The target is a DUF1214 domain-containing protein from Burkholderiales, and the sequence used here may cover just one domain of it. The binding site lay across several strands and their neighbouring loops, where aromatic side chains mixed with polar and charged ones.

Target sequence: MPITWPACLRRYWAYGNSKVEAIYPAYFLDADGQKLNGGQRHTIRFAPGQLPPVNALWSLTLYELPSSLLYANPLNRYLVNSSNLPTLKRDADGGITLYVQHDSPGVERESNWLPAPDGPFFSVMRLYWPKKPALDGQWKAPAMQRIQ

Starting design, an 82-residue minibinder: SDDFLDDLNFPIDEDFFKAIESFLRLFLEKMPDPSDDEKTLATKLFLKFYKKHYEDNGGSGVMTSDEVIDMVNKVVDLVKNQ

The two are predicted to dock like this:
Amino acid sequence: MPITWPACLRRYWAYGNSKVEAIYPAYFLDADGQKLNGGQRHTIRFAPGQLPPVNALWSLTLYELPSSLLYANPLNRYLVNSSNLPTLKRDADGGITLYVQHDSPGVERESNWLPAPDGPFFSVMRLYWPKKPALDGQWKAPAMQRIQ
Amino acid sequence: SDDFLDDLNFPIDEDFFKAIESFLRLFLEKMPDPSDDEKTLATKLFLKFYKKHYEDNGGSGVMTSDEVIDMVNKVVDLVKNQ
């Protein structure tokens, strides 16, 4: 893997949860074990109360393969941010669904769309100043589900 | 809007990731056990100062080590005086 991903994964807290600056769940495969390709439609769903638990912010970005470069997309959207979520539409139960795909998921879902390359990609979720549930495993990043 | 990232005019890119990660690490060296409220305030201040840096430097998010240290010192002072 010609990315800085392994170096970023070596960041860890020195003492207690208050000292951990970041953790980086990554998506190389969908929930069925298939390599990610933006030509397919994917979702990441956070159930109510299951947004990434952070004191600072969280993000989700996509990287083209094989180059491992951050994907430039037509919305200039490289991050879905937790610190103020009013722009994301909520599911009927209060959860949040993100749409990870090359093609638009339609105007009703555009606020929750993270455009992906039309081809192979991987994704990195970044949790800055993660709270204890993320550090001790009570919270885990939801799967990238392929749909259709 | 309470979504301050929608009001920001800088990209969330590798320069941003490097800056925030350096900031968080150096902040913890200066304030080793911040409360959740102190972490939240520090983050809001970082984003404000990062935006100003980006604007003042011709649309560049690149920060030197000294620039990050100076920002950390300013943020620590503000957090401790709240």

The binder's first helix ran over target residues including L57, T61, Y63, Y128 and W129, while its second helix met N55, A56 and W129. Both chains started with an E21, so watch which one is meant. Every structure and binding outcome below was computed rather than measured. Each trial was built on, and compared with, the best design so far, called the working design.

## Trial 1: K39→P

The binder with K39→P was predicted to underperform the working design by a wide margin. K39, in helix 2, had rested against target S18, N55 and W129, whereas the proline variant could not be placed reliably. Proline lacks both lysine's reach and a backbone NH, so it may have cost packing and disturbed the helix.

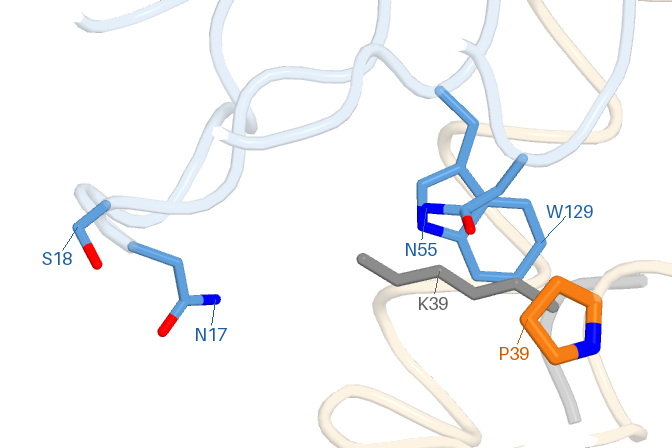
Binder K39→P near target S18, N55 and W129, with the old side chain gray, the new one orange and target residues blue. These views use one predicted model apiece and draw its polar contacts as dashes; the discussion ignores those that don't recur across predictions.

## Trial 2: L5→M

On this prediction, L5→M would make binding about the same, and it was not kept. This loop residue moved from target N81 to V80, and binder T40 lost its hydrogen bond to the backbone of target N55. The loop apparently tolerated another hydrophobic side chain of similar size.

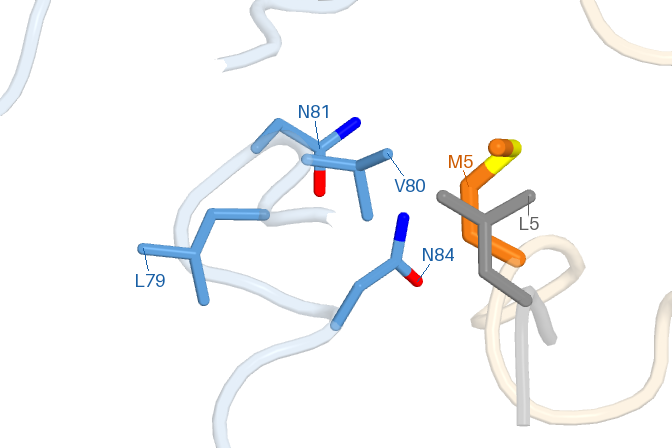
Binder L5→M beside target V80 and N81.

## Trial 3: F17→M + L47→A

With F17→M + L47→A, the binder's engagement with the target was expected to be severely impaired. F17 in helix 1 had packed against target T61 and R126, while L47 in helix 2 had no consistent target contact. No dependable binding arrangement emerged. Losing the aromatic ring was a plausible cause, but the alanine could also have loosened the binder's own fold.

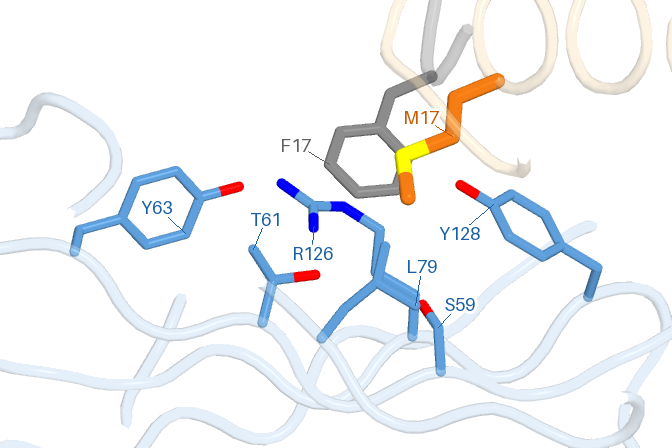
Binder F17→M among target T61, R126 and Y128.

## Trial 4: L5→Q + K39→N

The binder carrying L5→Q + K39→N fell far below the working design in predicted binding. L5 had touched target N81, and K39 had reached target S18, N55 and W129, but the variant's position was uncertain. Asparagine may have been too short to replace lysine, although the more polar loop residue could have contributed too.

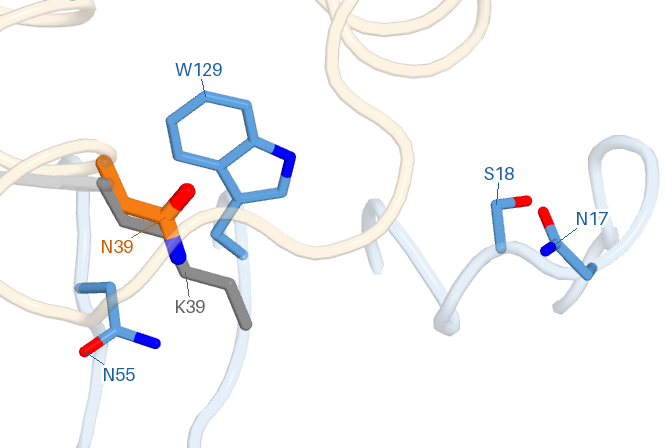
Binder K39→N near target S18, N55 and W129.

## Trial 5: D36→S

D36→S was predicted to make binding much weaker. The aspartate in helix 2 had packed against target N55 and hydrogen-bonded to it, while serine only grazed that residue. The binder also shifted, taking its F17 off target T61. This suggested that the aspartate helped position the whole binder.

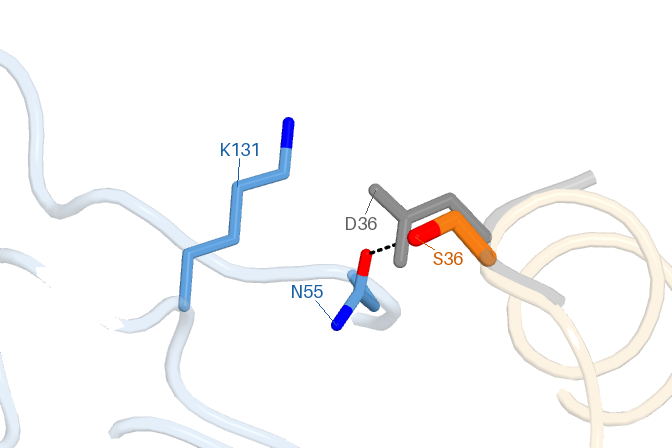
Binder D36→S with target N55 and K131.

## Trial 6: L24→F

With L24→F, engagement was expected to be roughly preserved, so the working design kept leucine. Either side chain at this helix 1 position lay against target E21, Y128 and W129. There seemed to be room for a larger hydrophobic group, but no reward for it.

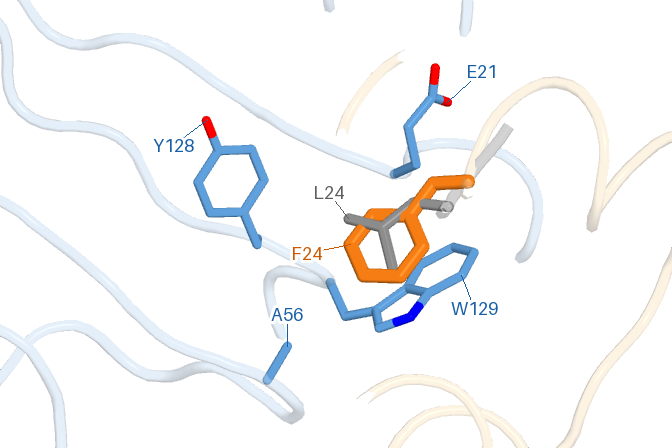
Binder L24→F beside target E21, Y128 and W129.

## Trial 7: E14→W

The E14→W binder was predicted to bind far less well than the working design. The glutamate in helix 1 had hydrogen-bonded to target Y63. Tryptophan merely packed against that tyrosine, and binder F17 lost contact with target T61. A carboxylate can accept a hydrogen bond from a tyrosine hydroxyl, and extra bulk was apparently a poor substitute.

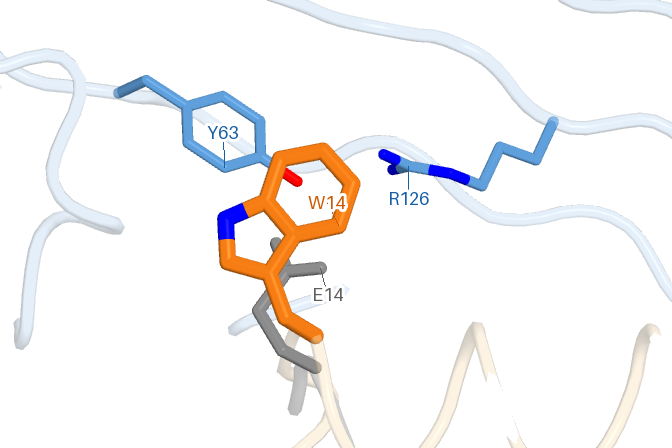
Binder E14→W with target Y63 and R126.

## Trial 8: E21→D

On this prediction, E21→D in the binder would make binding stronger, and it entered the working design. The glutamate in helix 1 had hydrogen-bonded to target Y24 and Y128 and packed against them. Aspartate kept the hydrogen bonding while giving up the packing on Y128. Being one methylene shorter, it may have held the same acidic group in place with less flexibility or crowding.

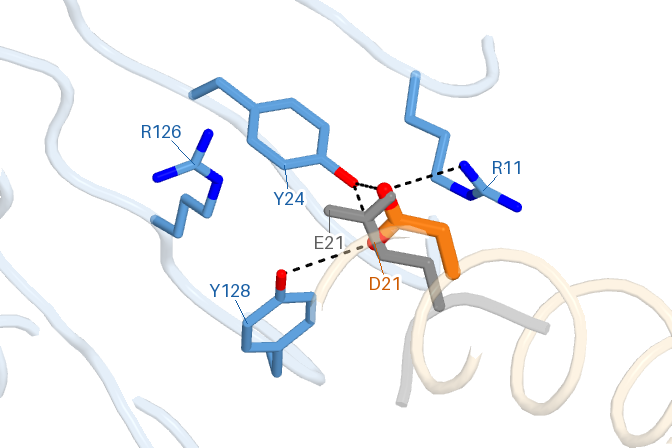
Binder E21→D near target Y24 and Y128.

## Trial 9: E14→W + L24→E

Taking on E14→W + L24→E was expected to impair engagement greatly. Binder E14 had bonded to and packed against target Y63, and L24 had sat against target E21, Y128 and W129. The variant found no reliable placement. Putting an acid near target E21 was probably unfavorable, but E14→W had already done badly alone, so the cost of L24→E remained unknown.

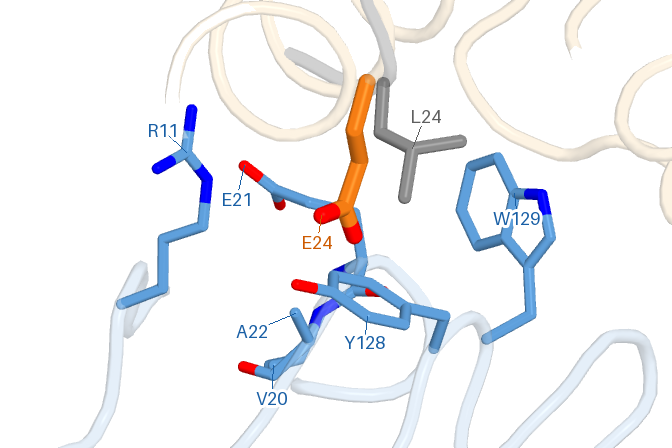
Binder L24→E, overlaid on the earlier design's pose, near target E21, Y128 and W129.

## Trial 10: F17→L

The binder with F17→L trailed the working design badly in predicted binding. Leucine still reached target R126 but no longer touched T61. Elsewhere, binder I12 came off target L79, and binder K39 came off target N55. Hydrophobicity alone seemed insufficient at position 17, where the ring's length and flat shape probably mattered.

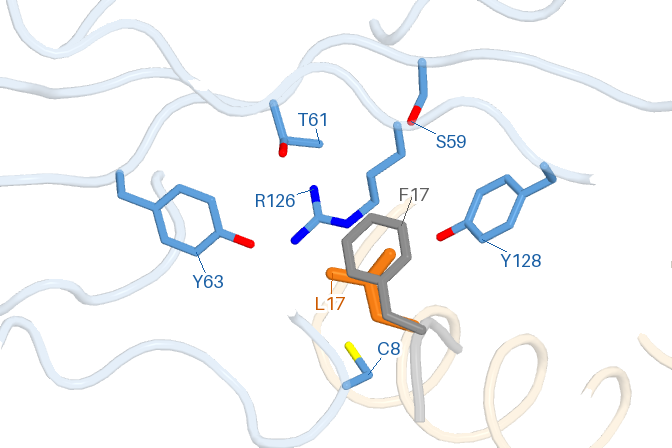
Binder F17→L among target T61, R126 and Y128.

## Trial 11: L28→Y + K39→Q

L28→Y + K39→Q was predicted to weaken binding. L28 in helix 1 had packed against target K19 and W129, whereas tyrosine lay against target K19 and E21 and hydrogen-bonded to the K19 backbone. Glutamine at 39 kept the packing on target N55 and W129 and bonded to N55, but the backbone hydrogen bond from this position to W129 disappeared.

Binder T43 also lost its hydrogen bond to target W129, while binder A42 gained packing there and binder I12 moved from target L79 to Y78. With so many contacts exchanged, neither mutation could be singled out.

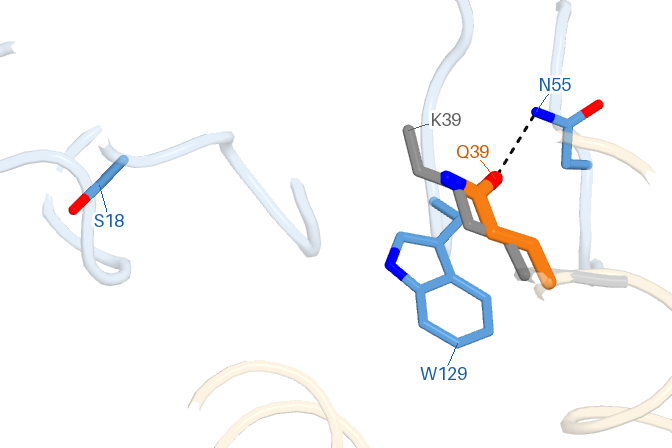
Binder K39→Q near target S18, N55 and W129.

## Trial 12: L24→T

With L24→T, engagement was expected to drop sharply. Threonine retained leucine's contacts with target E21 and W129 but lost Y128. Since phenylalanine had been tolerated, the position appeared to need a reasonably large nonpolar side chain. Threonine's branching close to the backbone also tends to suit helices less well.

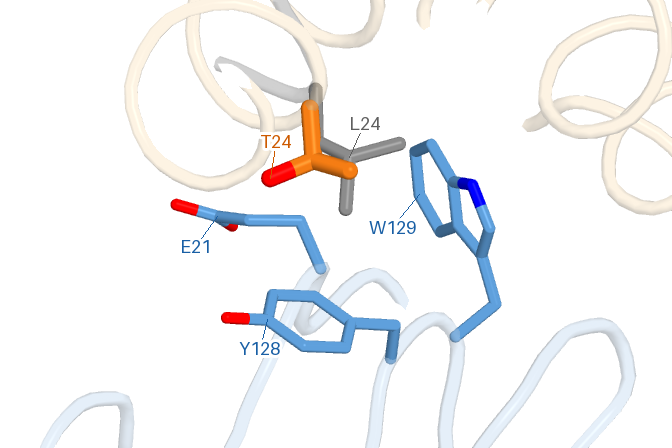
Binder L24→T beside target E21, Y128 and W129.

## Trial 13: F17→M + K39→E

The binder with F17→M + K39→E was predicted to underperform the working design heavily. F17 had covered target T61 and R126, and K39 had engaged target N55 and W129, but the variant gave no trustworthy complex. Removing the ring, reversing the charge or both could have been responsible.

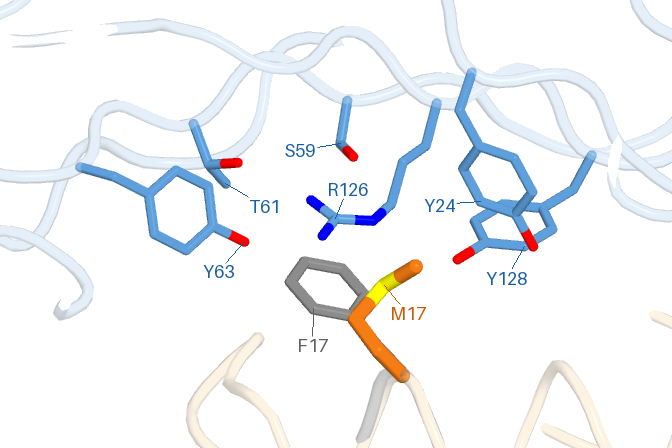
Binder F17→M, overlaid on the earlier design's pose, among target T61, R126 and Y128.

## Trial 14: I20→K

On this prediction, I20→K would make binding far weaker. The isoleucine in helix 1 had rested on target Y128, and with lysine the binder could not be positioned with any certainty. A likely reason was the cost of pulling a charged group out of water and into a hydrophobic contact.

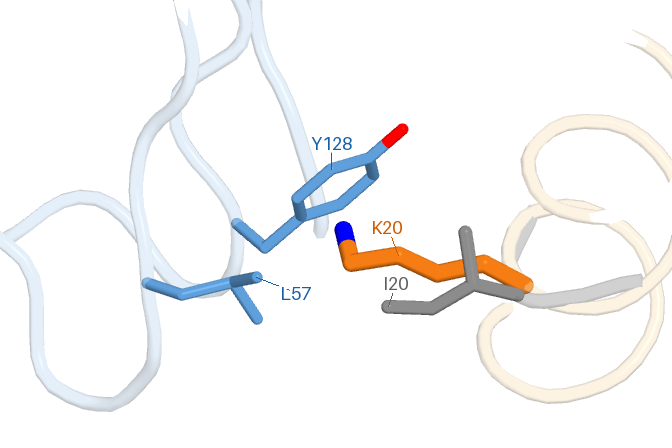
Binder I20→K, overlaid on the earlier design's pose, with target L57 and Y128.

## Trial 15: F27→M + K39→V

F27→M + K39→V was expected to leave engagement badly impaired. Methionine in helix 1 still touched target W129, as phenylalanine had, and valine still touched target N55 and W129. However, the hydrogen bonds to W129 from binder T43 and the backbone at position 39 were gone. The fit around that tryptophan may have suffered, though the two mutations' effects could not be separated.

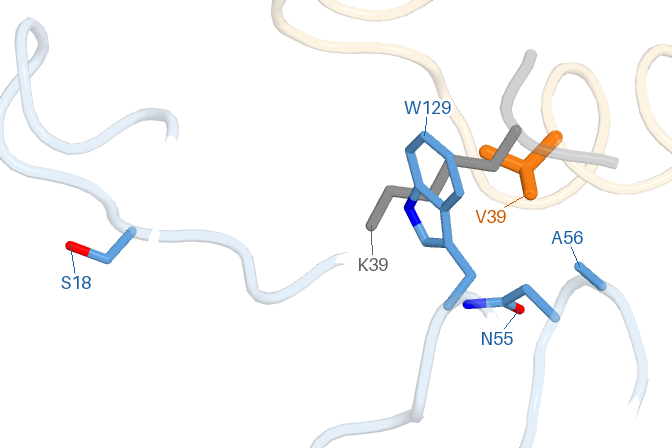
Binder K39→V near target N55, A56 and W129.

## Trial 16: L28→S + V62→K

The binder with L28→S + V62→K was predicted to outbind the working design, and both mutations were carried forward. Leucine had packed against target K19 and W129, while serine touched target E21 and hydrogen-bonded to it. Binder I20 gained packing on target L57 and binder A42 on target W129, although binder T43 lost its hydrogen bond to W129.

Loop position 62 made no consistent target contact before or after. The serine hydroxyl pairing with a carboxylate was therefore the more visible explanation, but neither mutation was tested alone.

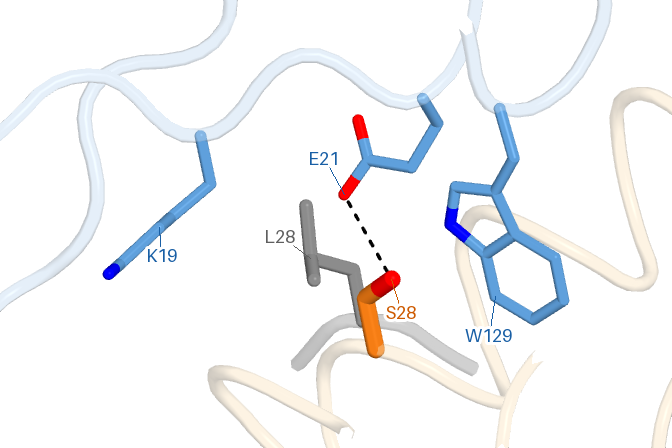
Binder L28→S with target K19, E21 and W129.

## Trial 17: L5→F + S28→E

L5→F + S28→E was predicted to make binding weaker. The loop residue moved from target S82 to S83. Glutamate at 28 gained packing and a hydrogen bond with target W129, but replaced serine's bond to target E21 with a close approach of two negative charges. Repulsion was a reasonable explanation, though the phenylalanine may have contributed.

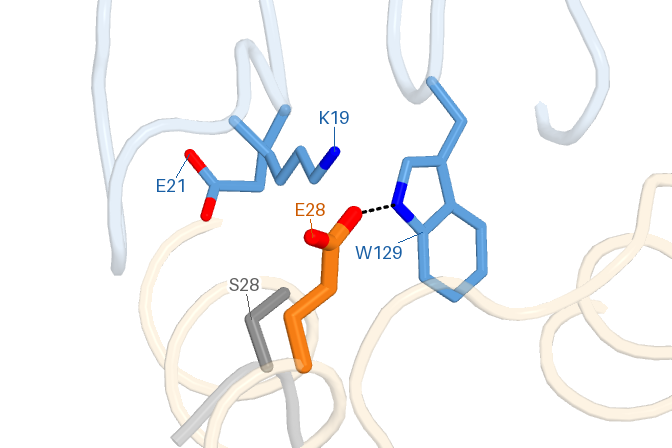
Binder S28→E with target K19, E21 and W129.

## Trial 18: D21→F

With D21→F, the binder's engagement was expected to be impaired. Aspartate's hydrogen bonds to target Y24 and Y128 gave way to packing against target L9. The binder shifted, and its S28 no longer packed against target E21. The tyrosines here apparently called for a hydrogen-bond acceptor more than another ring.

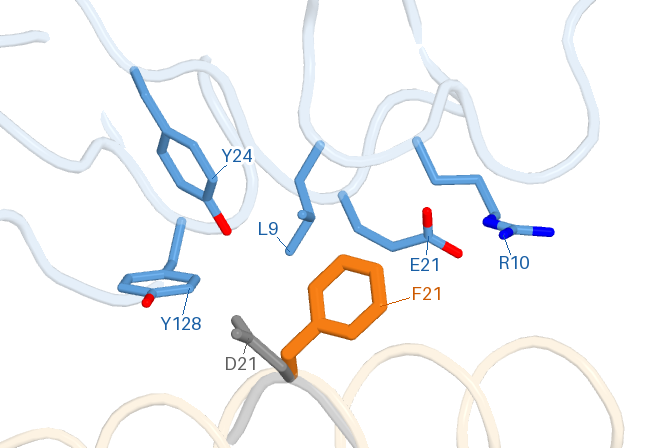
Binder D21→F near target L9, Y24 and Y128.

## The final design and what the target favors

The best design overall carried E21→D + L28→S + V62→K. It was predicted to bind far better than the start, and its interface was modelled with confidence.

Final sequence: SDDFLDDLNFPIDEDFFKAIDSFLRLFSEKMPDPSDDEKTLATKLFLKFYKKHYEDNGGSGKMTSDEVIDMVNKVVDLVKNQ

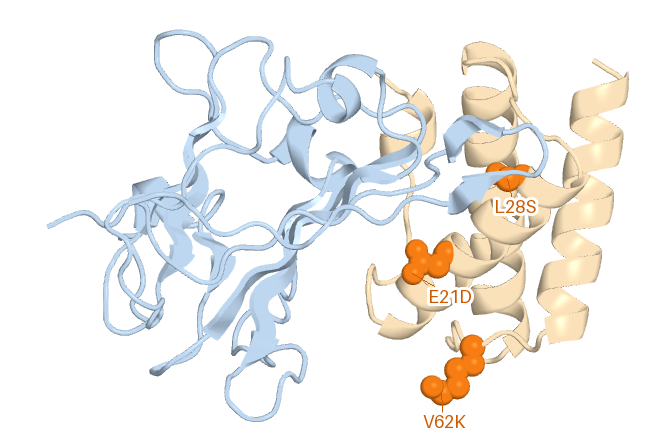
The whole final complex, with the target pale blue, the binder pale orange and side chains that differ from the start as orange spheres.

The predictions favored a hydrophobic face on binder helix 1. That meant an aromatic F17 against target T61, R126 and Y128, a nonpolar I20 against target L57 and Y128, and leucine or phenylalanine at 24 against target Y128 and W129. Binder F16 and F27 extended this face, though neither was tested alone.

Around it, they favored specific polar partners: binder E14 for target Y63, a short acid at 21 for target Y24 and Y128, D36 for target N55 and, less certainly, serine at 28 for target E21. Binder E29 also formed an untested salt bridge with target R11. Lysine remained the preferred residue at 39, against target N55 and W129, although only proline was tried there without a second mutation.

The predictions argued against shrinking binder positions 17, 24 or 36, putting lysine at 20 or proline at 39, and replacing the acids at 14 or 21 with aromatic rings. More tentatively, they also disfavored acidic side chains close to target E21.